# Reading a nanobody's interface with a bacterial HPt domain

The target is a bacterial HPt domain-containing protein, and the binder is a nanobody (VHH). All structures and outcomes here come from model predictions, not experiments.

Target sequence: MGQIWTIDDLADRGFVVEDGLEMCAGDEELYLEVLEEALAEGEEKIPLLRRLYEQKDYEGYLVEVHGLKNAMRSIGANHLSEAAKIQEFAVKEQTYEKIDENVEALLLEYQDVVDTLKELFRS

Starting nanobody: QVQLVESGGGLVQPGGSLRLSCVASGFTFPALYDNWFRQAPGKEREFVAGVSGNYGRTYYADSVKGRFTVSRDDAKNTVYLQMNSLKPEDTGVYYCKREDSTTGDSLWGQGTQVTVSS

The predicted pose of the binder on its target:
């Protein structure tokens, strides 16, 4: 640990901070609130996505990756947002092998985003 | 036209090391992920390790964490998998895969055989 994280440190972990701030009209306090909500949501959505995938509940999975796409774009986690968008598209096209091939990478990246936000909000 | 070619597989004793390479040619677009998978006879193909396309973050399956290292050299269009402390359970055909960040389509290499045996 040892280092106090700021919003600008997120860029070293792959966030496009300017995009996230723009979604908040440049309001850093609002951006921090959205980031904290994304942290709380991620802690619950990761095990949910894993369960839905393991159960082959693709309708539920679709809902959750659609939400993930939007939530990650809102905070500037654009790479994970694109990964979620591709998963959403794979469900809609019924190309489930694409989900099988990429779900583990997506969930590991999501965990990395959550861990990054934990460092930002360490208290 | 667009190709991934793996190399570096072989026969090695338990505890040994191998370094796999995946050379990409013909690519003109950024990858979303560059991943390694493996498949043992009679088993499903499984994720091993990967690196993200935009910031180079690496991630690993639990079974290989601490023993394998993935890396990417953009200048050579090459992804590497360094495999240390190899076990018989690591035996299989190793594939590299690149996901197209634009279309979501996966491009697979042909695979390279890794055999860990006394």
């Amino acid at each position: 640990m040892g280092q106090i994280w700021t919003i600008d440190d997120l860029a070293d972990r792959g966030f496009v901070v300017e995009d996230g701030l723009e979604m908040c009209a440049g309001d850093e306090e609002l951006y921090l609130e959205v980031l904290e909500e994304a942290l709380a949501e991620g802690e619950e959505k990761i095990p949910l996505l894993r369960r839905l995938y393991e159960q082959k509940d693709y309708e539920g999975y679709l809902v959750e990756v659609h939400g993930l796409k939007n939530a990650m774009r809102s905070i500037g986690a654009n790479h994970l947002s694109e990964a979620a968008k591709i998963q959403e598209f794979a469900v809609k096209e019924q190309t489930y092998e694409k989900i099988d091939e990429n779900v583990e990478a997506l969930l590991l990246e999501y965990q990395d985003v959550v861990d990054t936000l934990k460092e930002l909000f360490r208290s | 036209q667009v190709q991934l070619v793996e190399s570096g597989g072989g026969l090695v004793q338990p505890g040994g090391s191998l370094r796999l390479s995946c050379v990409a040619s013909g690519f003109t677009f950024p990858a979303l992920y560059d991943n390694w998978f493996r498949q043992a006879p009679g088993k499903e193909r499984e994720f091993v390790a990967g690196v993200s396309g935009n910031y180079g973050r690496t991630y690993y399956a639990d079974s290989v964490k601490g023993r394998f290292t993935v890396s990417r050299d953009d200048a050579k269009n090459t992804v590497y998998l360094q495999m240390n402390s190899l076990k018989p359970e690591d035996t299989g055909v190793y594939y590299c895969k690149r996901e197209d960040s634009t279309t979501g389509d996966s491009l697979w290499g042909q695979g390279t055989q890794v055999t860990v045996s006394s």

Residues are numbered sequentially along each chain, not by an antibody scheme.

The nanobody sits against a mostly helical surface. In CDR1, L32 and Y33 lie on the target's H79 and A83, and Y33 also reaches A105 and E109. CDR2 stretches from the target's G14 and H79 to L108 and D112, where the binder's R57 forms a salt bridge. CDR3 makes polar contacts with the target's K98, E101 and N102. From the framework, F47 rests on the target's E104 and L108, and W108 on E101.

Each variant makes one replacement in the baseline, the best design so far, and is compared with it.

## 1. G53→S

The binder's G53, in CDR2, only grazes the target's H79. If we introduce G53→S, what we expect to see is much tighter binding.

Serine hydrogen-bonds to H79, and the binder's N54 settles against the target's G14, while Y55 loses its contacts with H79 and E109. A small hydroxyl probably suits this spot because it offers the histidine a partner with little crowding. S53 joins the baseline.

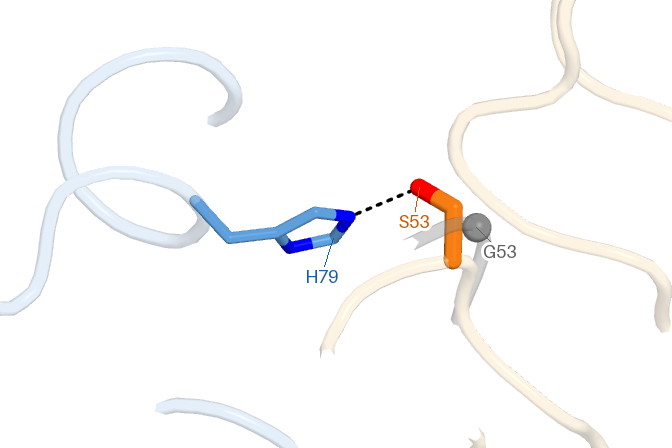
G53→S beside the target's H79, with the old side chain in gray, the new one in orange and target residues in blue. The close-ups each come from a single predicted structure, whose polar contacts are dashed; the text goes by what most predictions agree on, which may be fewer bonds.

## 2. S101→T

In CDR3, the binder's S101 brushes the target's I86. For the S101→T variant, the interface is predicted to bind worse.

Threonine makes only glancing contact with the target's E82 and I86. Its extra methyl finds no real packing, though the contacts do not explain the decline. S101 stays.

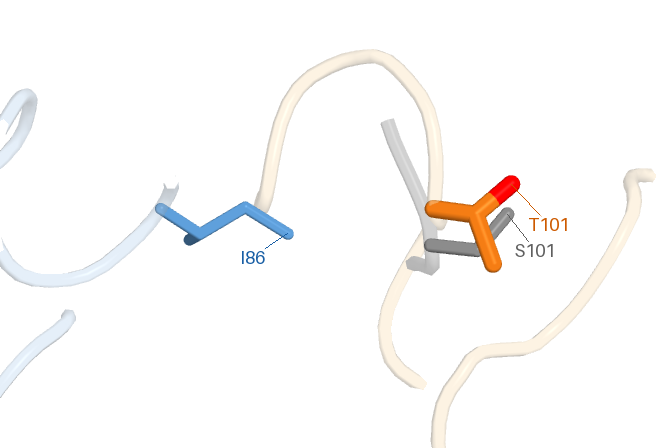
S101→T with the target's I86.

## 3. S106→G

The binder's S106, also in CDR3, hydrogen-bonds to the target's E101. As far as predicted binding goes, S106→G is detrimental.

Glycine keeps no steady contact with the target. The binder's K97 gains a salt bridge to E101, but this apparently cannot make up for a missing polar side chain and perhaps a floppier loop. The baseline is unchanged.

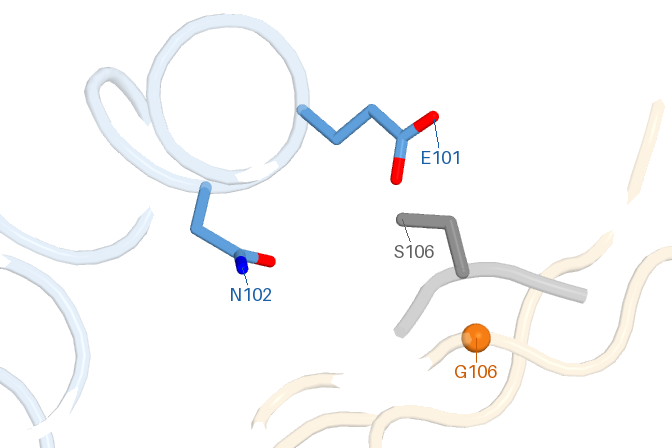
S106→G near the target's E101 and N102.

## 4. D105→M

The binder's D105, in CDR3, forms a salt bridge with the target's K98. If we introduce D105→M, the prediction is much looser binding.

Methionine hardly reaches K98, and the binder's E99 stops packing against the target's N102. Losing the negative charge opposite the lysine is the likely cost. We keep D105.

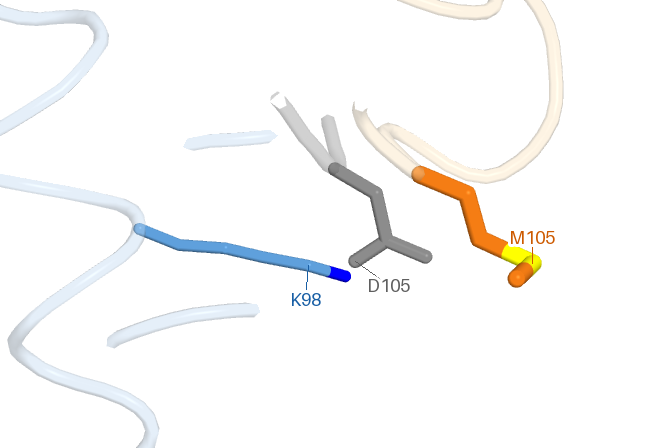
D105→M opposite the target's K98.

## 5. S106→I

We return to the binder's S106 and its hydrogen bond to the target's E101. For the S106→I variant, the modelled interface binds far worse.

Isoleucine packs against the target's K98, E101 and N102 but cannot hydrogen-bond through its side chain. It probably shields these polar groups from water while offering them no partner, so touching more residues need not help. S106 remains.

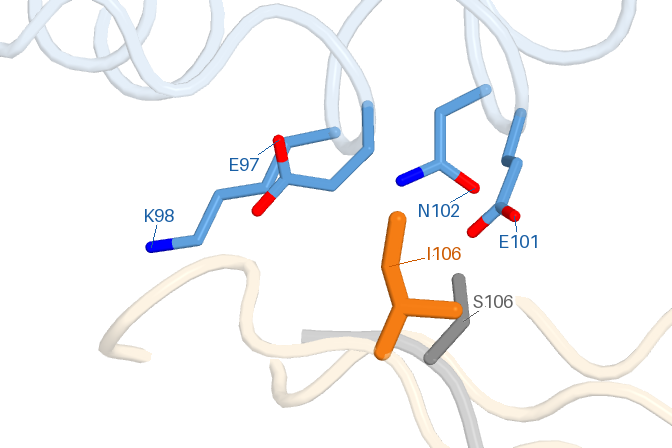
S106→I among the target's E97, K98, E101 and N102.

## 6. Y33→N

The binder's Y33, in CDR1, packs on the target's H79, A83, A105 and E109, and hydrogen-bonds to E109. In terms of computed binding, Y33→N is about neutral.

Asparagine only skims H79 and A105, while the binder's S52 gains a hydrogen bond to H79. That may compensate, but the contacts do not fully explain why losing the ring costs so little. The baseline retains Y33.

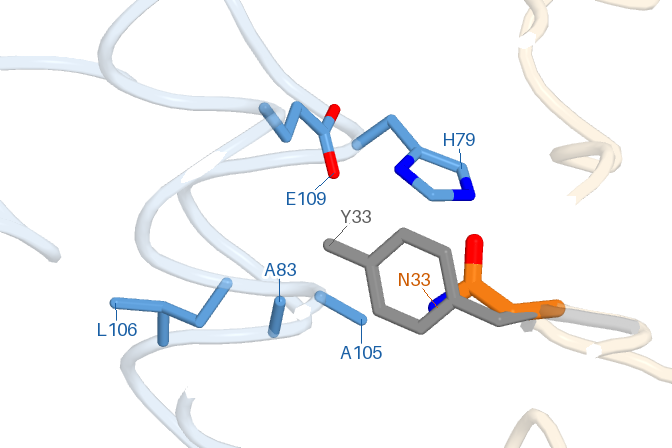
Y33→N with the target's H79, A83, A105, L106 and E109.

## 7. E99→Q

In CDR3, the binder's E99 packs against the target's N102 and hydrogen-bonds to it. If we introduce E99→Q, we can expect tighter binding.

Glutamine keeps the packing but loses the hydrogen bond, so added contacts cannot be the reason. A plausible one is charge: this face of the target is rich in acidic residues, and a neutral amide of similar size avoids repelling them. Q99 is carried forward alongside S53.

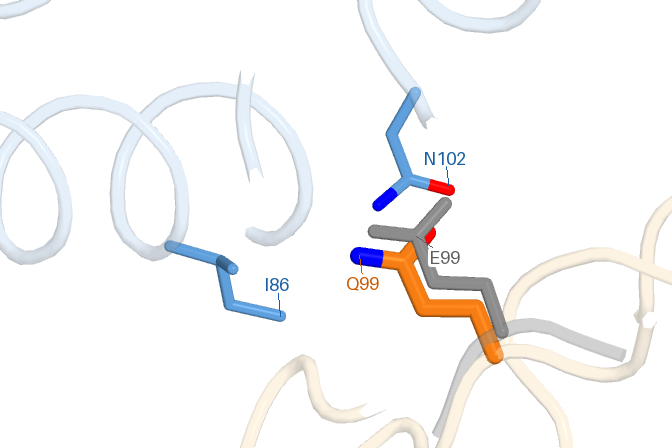
E99→Q near the target's I86 and N102.

## 8. S52→P

The binder's S52, in CDR2, lies in light contact with the target's H79. For the S52→P variant, the interface is computed to bind worse.

Proline touches H79 just as lightly. The binder's R57 gains packing on the target's D112, but N54 and Y55 both leave the target's G14. Proline's rigid backbone may reshape the loop. S52 stays.

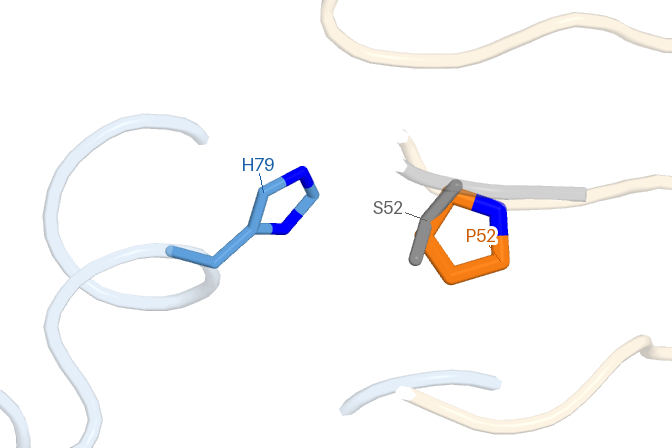
S52→P beside the target's H79.

## 9. N35→I

The binder's N35, in CDR1, just reaches the target's A105. As far as predicted binding goes, N35→I is strongly detrimental.

Isoleucine gets no better hold on A105, and the changes appear elsewhere. The binder's L32 loses its backbone hydrogen bond to H79, Y33 leaves A83 and N54 leaves G14, although Y55 gains packing on R13 and Q99 a hydrogen bond to N102. This suggests that N35 helps position CDR1, and we keep it.

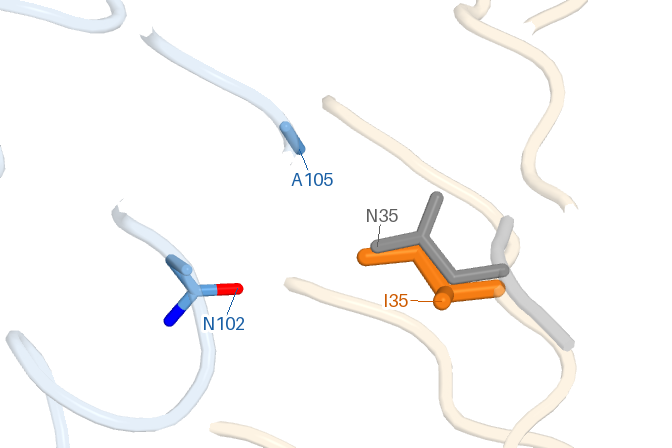
N35→I near the target's N102 and A105.

## 10. S106→D

The binder's S106 still hydrogen-bonds to the target's E101. If we introduce S106→D, the model shows roughly steady binding.

Aspartate hydrogen-bonds to the target's N102 instead, while the binder's Y33 loses packing on E109 and Y55 on G14. Set beside glycine and isoleucine, this suggests that the position needs a small polar side chain, with some freedom in its partner. The baseline keeps serine.

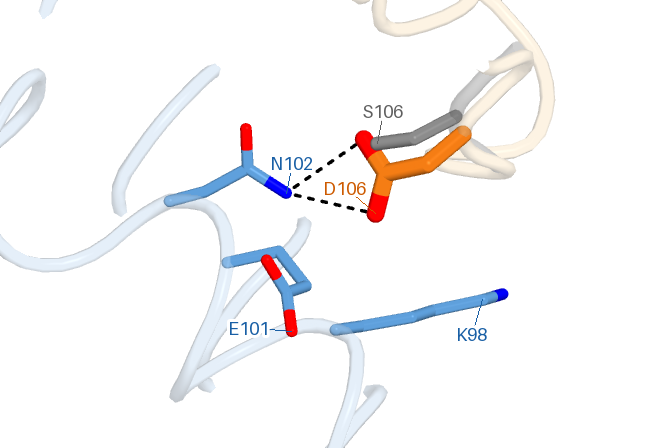
S106→D with the target's K98, E101 and N102.

## 11. G104→E

The binder's G104, in CDR3, passes lightly over the target's I86, K98 and N102. For the G104→E variant, the predicted interface binds worse.

Glutamate packs on the target's F89. The binder's L32, F37 and S52 gain contacts, but Y33 loses packing on E109, and N54 and Y55 leave G14. A long, charged side chain may shift the whole nanobody, and an aromatic ring does little to satisfy its charge. G104 remains.

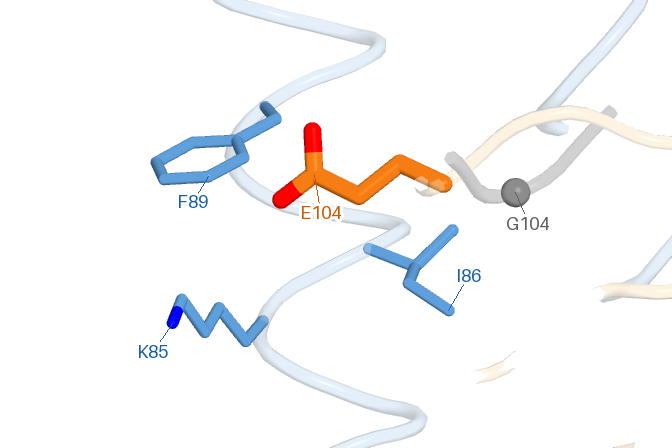
G104→E near the target's K85, I86 and F89.

## 12. S52→D

Back in CDR2, the binder's S52 grazes the target's H79. For expected binding, S52→D is roughly neutral.

Aspartate packs on H79 but sits near the like charge of the target's E109. The binder's Y55 gains contacts with R13 and D112, R57 moves its packing from R13 to D112, and Y59 leaves D112. The gains and penalties seem to cancel, and S52 stays.

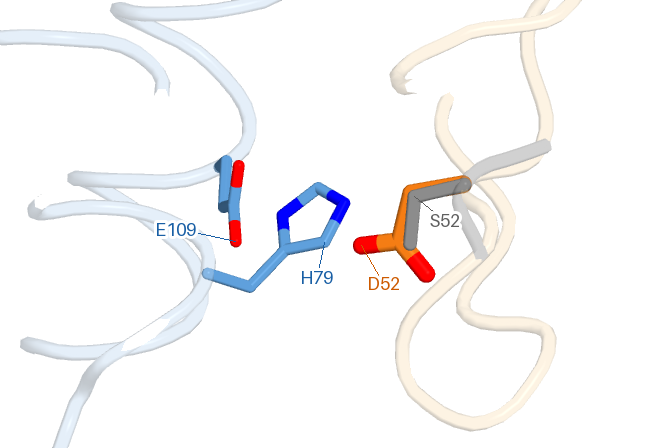
S52→D with the target's H79 and E109.

## 13. N54→Y

The binder's N54, in CDR2, rests against the target's G14 and H79. If we introduce N54→Y, the model predicts looser binding.

Tyrosine keeps H79 but loses G14. The binder's L32 and S52 gain packing and Y55 hydrogen-bonds to the G14 backbone, while S53 loses its bond to H79. The ring may be too bulky for this turn, though such mixed changes leave the cause uncertain. We keep N54.

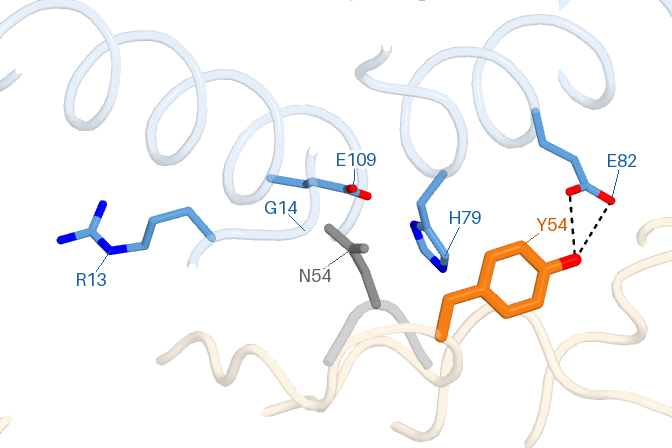
N54→Y among the target's R13, G14, H79, E82 and E109.

## 14. D105→L

The binder's D105 is still paired by charge with the target's K98. For the D105→L variant, the interface is expected to bind worse.

Leucine does pack against K98, which methionine scarcely manages, but neither can form the salt bridge. Together they suggest that the charge matters more here than hydrophobic contact. D105 remains.

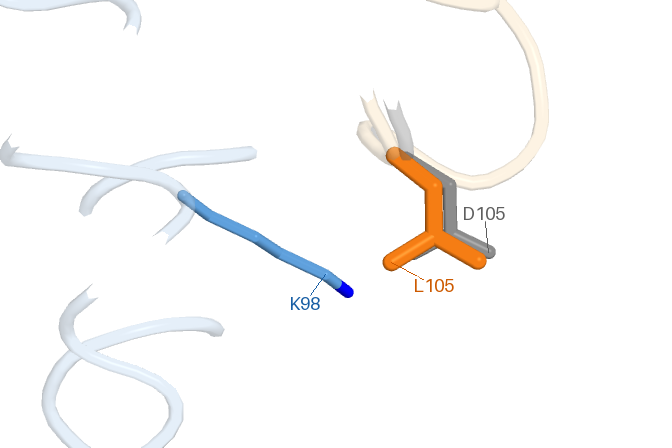
D105→L opposite the target's K98.

## 15. Y33→R

The binder's Y33 spans the target's H79, A83 and A105 and hydrogen-bonds to E109. As far as modelled binding goes, Y33→R is detrimental.

Arginine forms a salt bridge with E109 and packs on A105, but leaves H79 and A83. Since asparagine gives up most of the packing at little cost, lost packing is an incomplete explanation. A long, charged side chain may simply be hard to bury beside these alanines. Y33 stays.

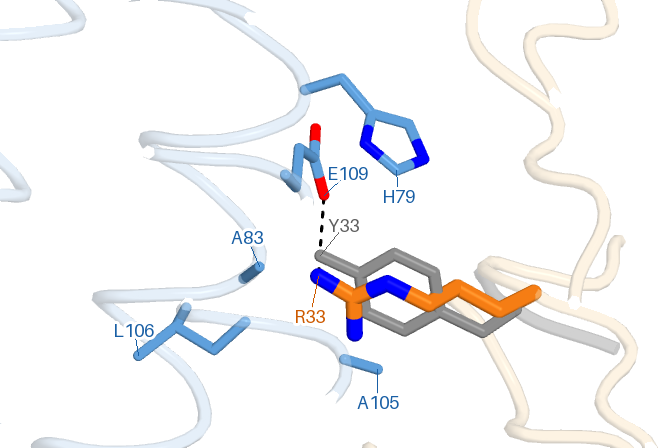
Y33→R with the target's H79, A83, A105, L106 and E109.

## 16. S52→L

The binder's S52 remains at the edge of the target's H79. If we introduce S52→L, what we expect to see is far looser binding.

Leucine packs on H79 and E109. The binder's Y55 and R57 gain packing on R13 and D112 respectively, while N54 leaves G14. Hydrophobic bulk probably crowds the loop and shields E109 from water. With aspartate tolerated and proline disfavored, this position seems to want something small and polar. The baseline keeps S52.

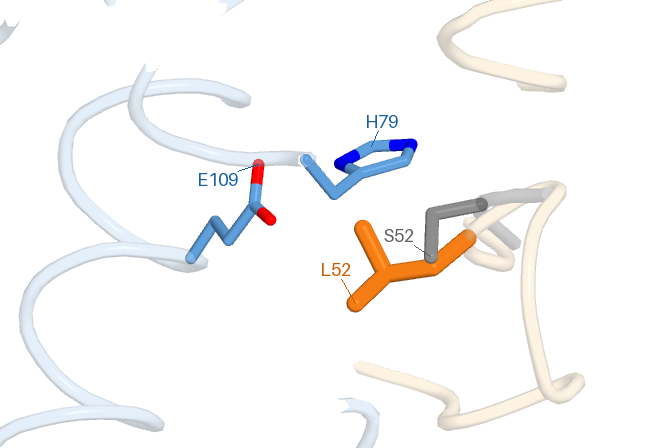
S52→L with the target's H79 and E109.

## 17. Y55→I

The binder's Y55, in CDR2, packs on the target's G14. For the Y55→I variant, the interface is predicted to bind better.

Isoleucine contacts both G14 and H79, and the binder's S52 now packs on H79 too. Meanwhile, S53 loses its hydrogen bond to H79, and N54 leaves both target residues. A compact, branched side chain may fit between G14 and H79 well enough to outweigh those losses. I55 joins S53 and Q99 in the baseline.

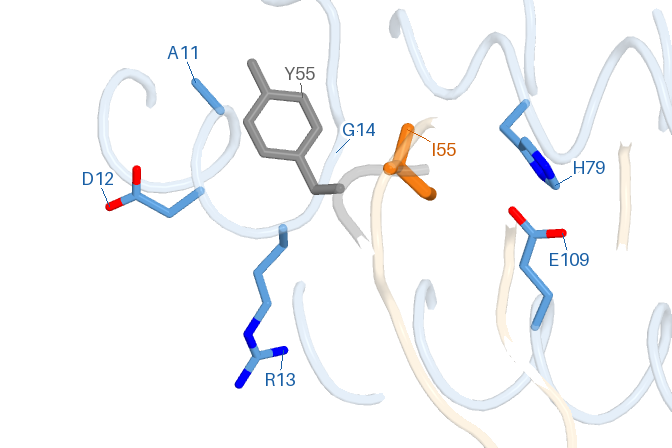
Y55→I among the target's A11, D12, R13, G14, H79 and E109.

## 18. Y59→K

The binder's Y59, in CDR2, lies across the target's L108, E109 and D112. As far as predicted binding goes, Y59→K is severely detrimental.

The model cannot place this variant on the target with confidence, so there are no reliable new contacts to read. Lysine might seem suited to the acidic neighbors, but the flat ring over L108 probably provides support that a flexible, charged chain cannot. Y59 is retained.

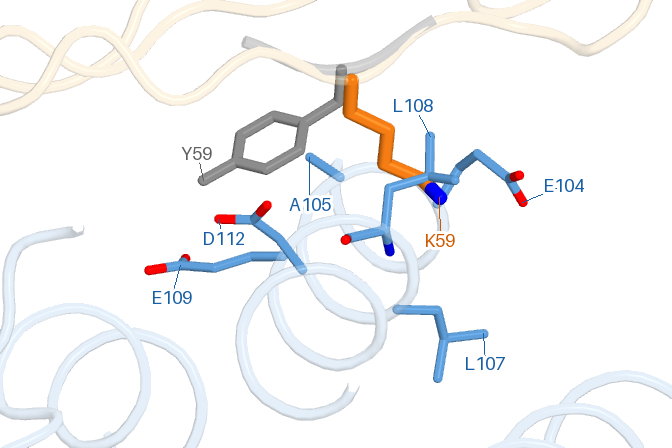
Y59→K laid onto the earlier design's pose, with the target's E104, A105, L107, L108, E109 and D112.

## The resulting design

The best design overall is G53→S/Y55→I/E99→Q. It is predicted to bind far better than the starting nanobody, and its interface is modelled with confidence.

Final nanobody: QVQLVESGGGLVQPGGSLRLSCVASGFTFPALYDNWFRQAPGKEREFVAGVSSNIGRTYYADSVKGRFTVSRDDAKNTVYLQMNSLKPEDTGVYYCKRQDSTTGDSLWGQGTQVTVSS

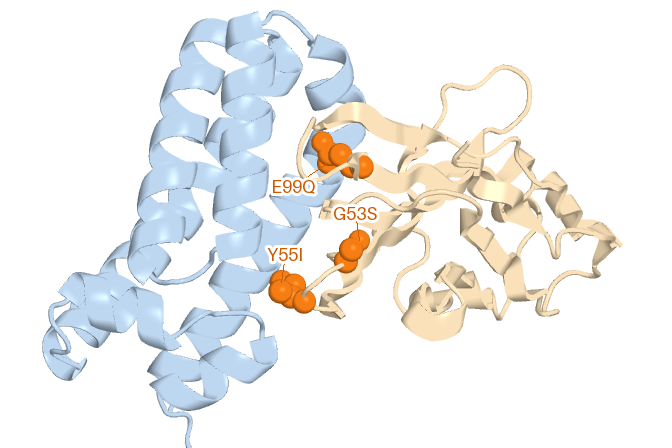
The whole final complex, with the target in pale blue, the binder in pale orange and the side chains that differ from the start as orange spheres.

## What this target wants from a binder

Around the target's H79 and G14, the predictions favor compact side chains: a small polar residue at binder position 52, serine at 53, asparagine over tyrosine at 54, and isoleucine at 55. Serine's benefit may extend to loop shape, since its hydrogen bond is absent from the final model. In CDR1, L32 and Y33 cover the target's H79 and A83, apparently supported by N35, although asparagine is tolerated at 33.

Over the target's L108, the predictions favor keeping the aromatic Y59. The binder's F47 and R57, and W108 farther along at E101, also hold their main contacts from start to finish, but their importance is untested.

At the target's K98, E101 and N102, the predictions favor polar partners: an acid at binder position 105, a small hydrogen-bonding side chain at 106, and neutral glutamine at 99. Nearby, the binder's S101 and G104 are better left small.

The predictions disfavor hydrophobic replacements at binder positions 35, 52, 105 and 106, proline at 52, and glycine at 106. They also argue against trading the tyrosines at 33 and 59 for positive charges merely because the target is acidic.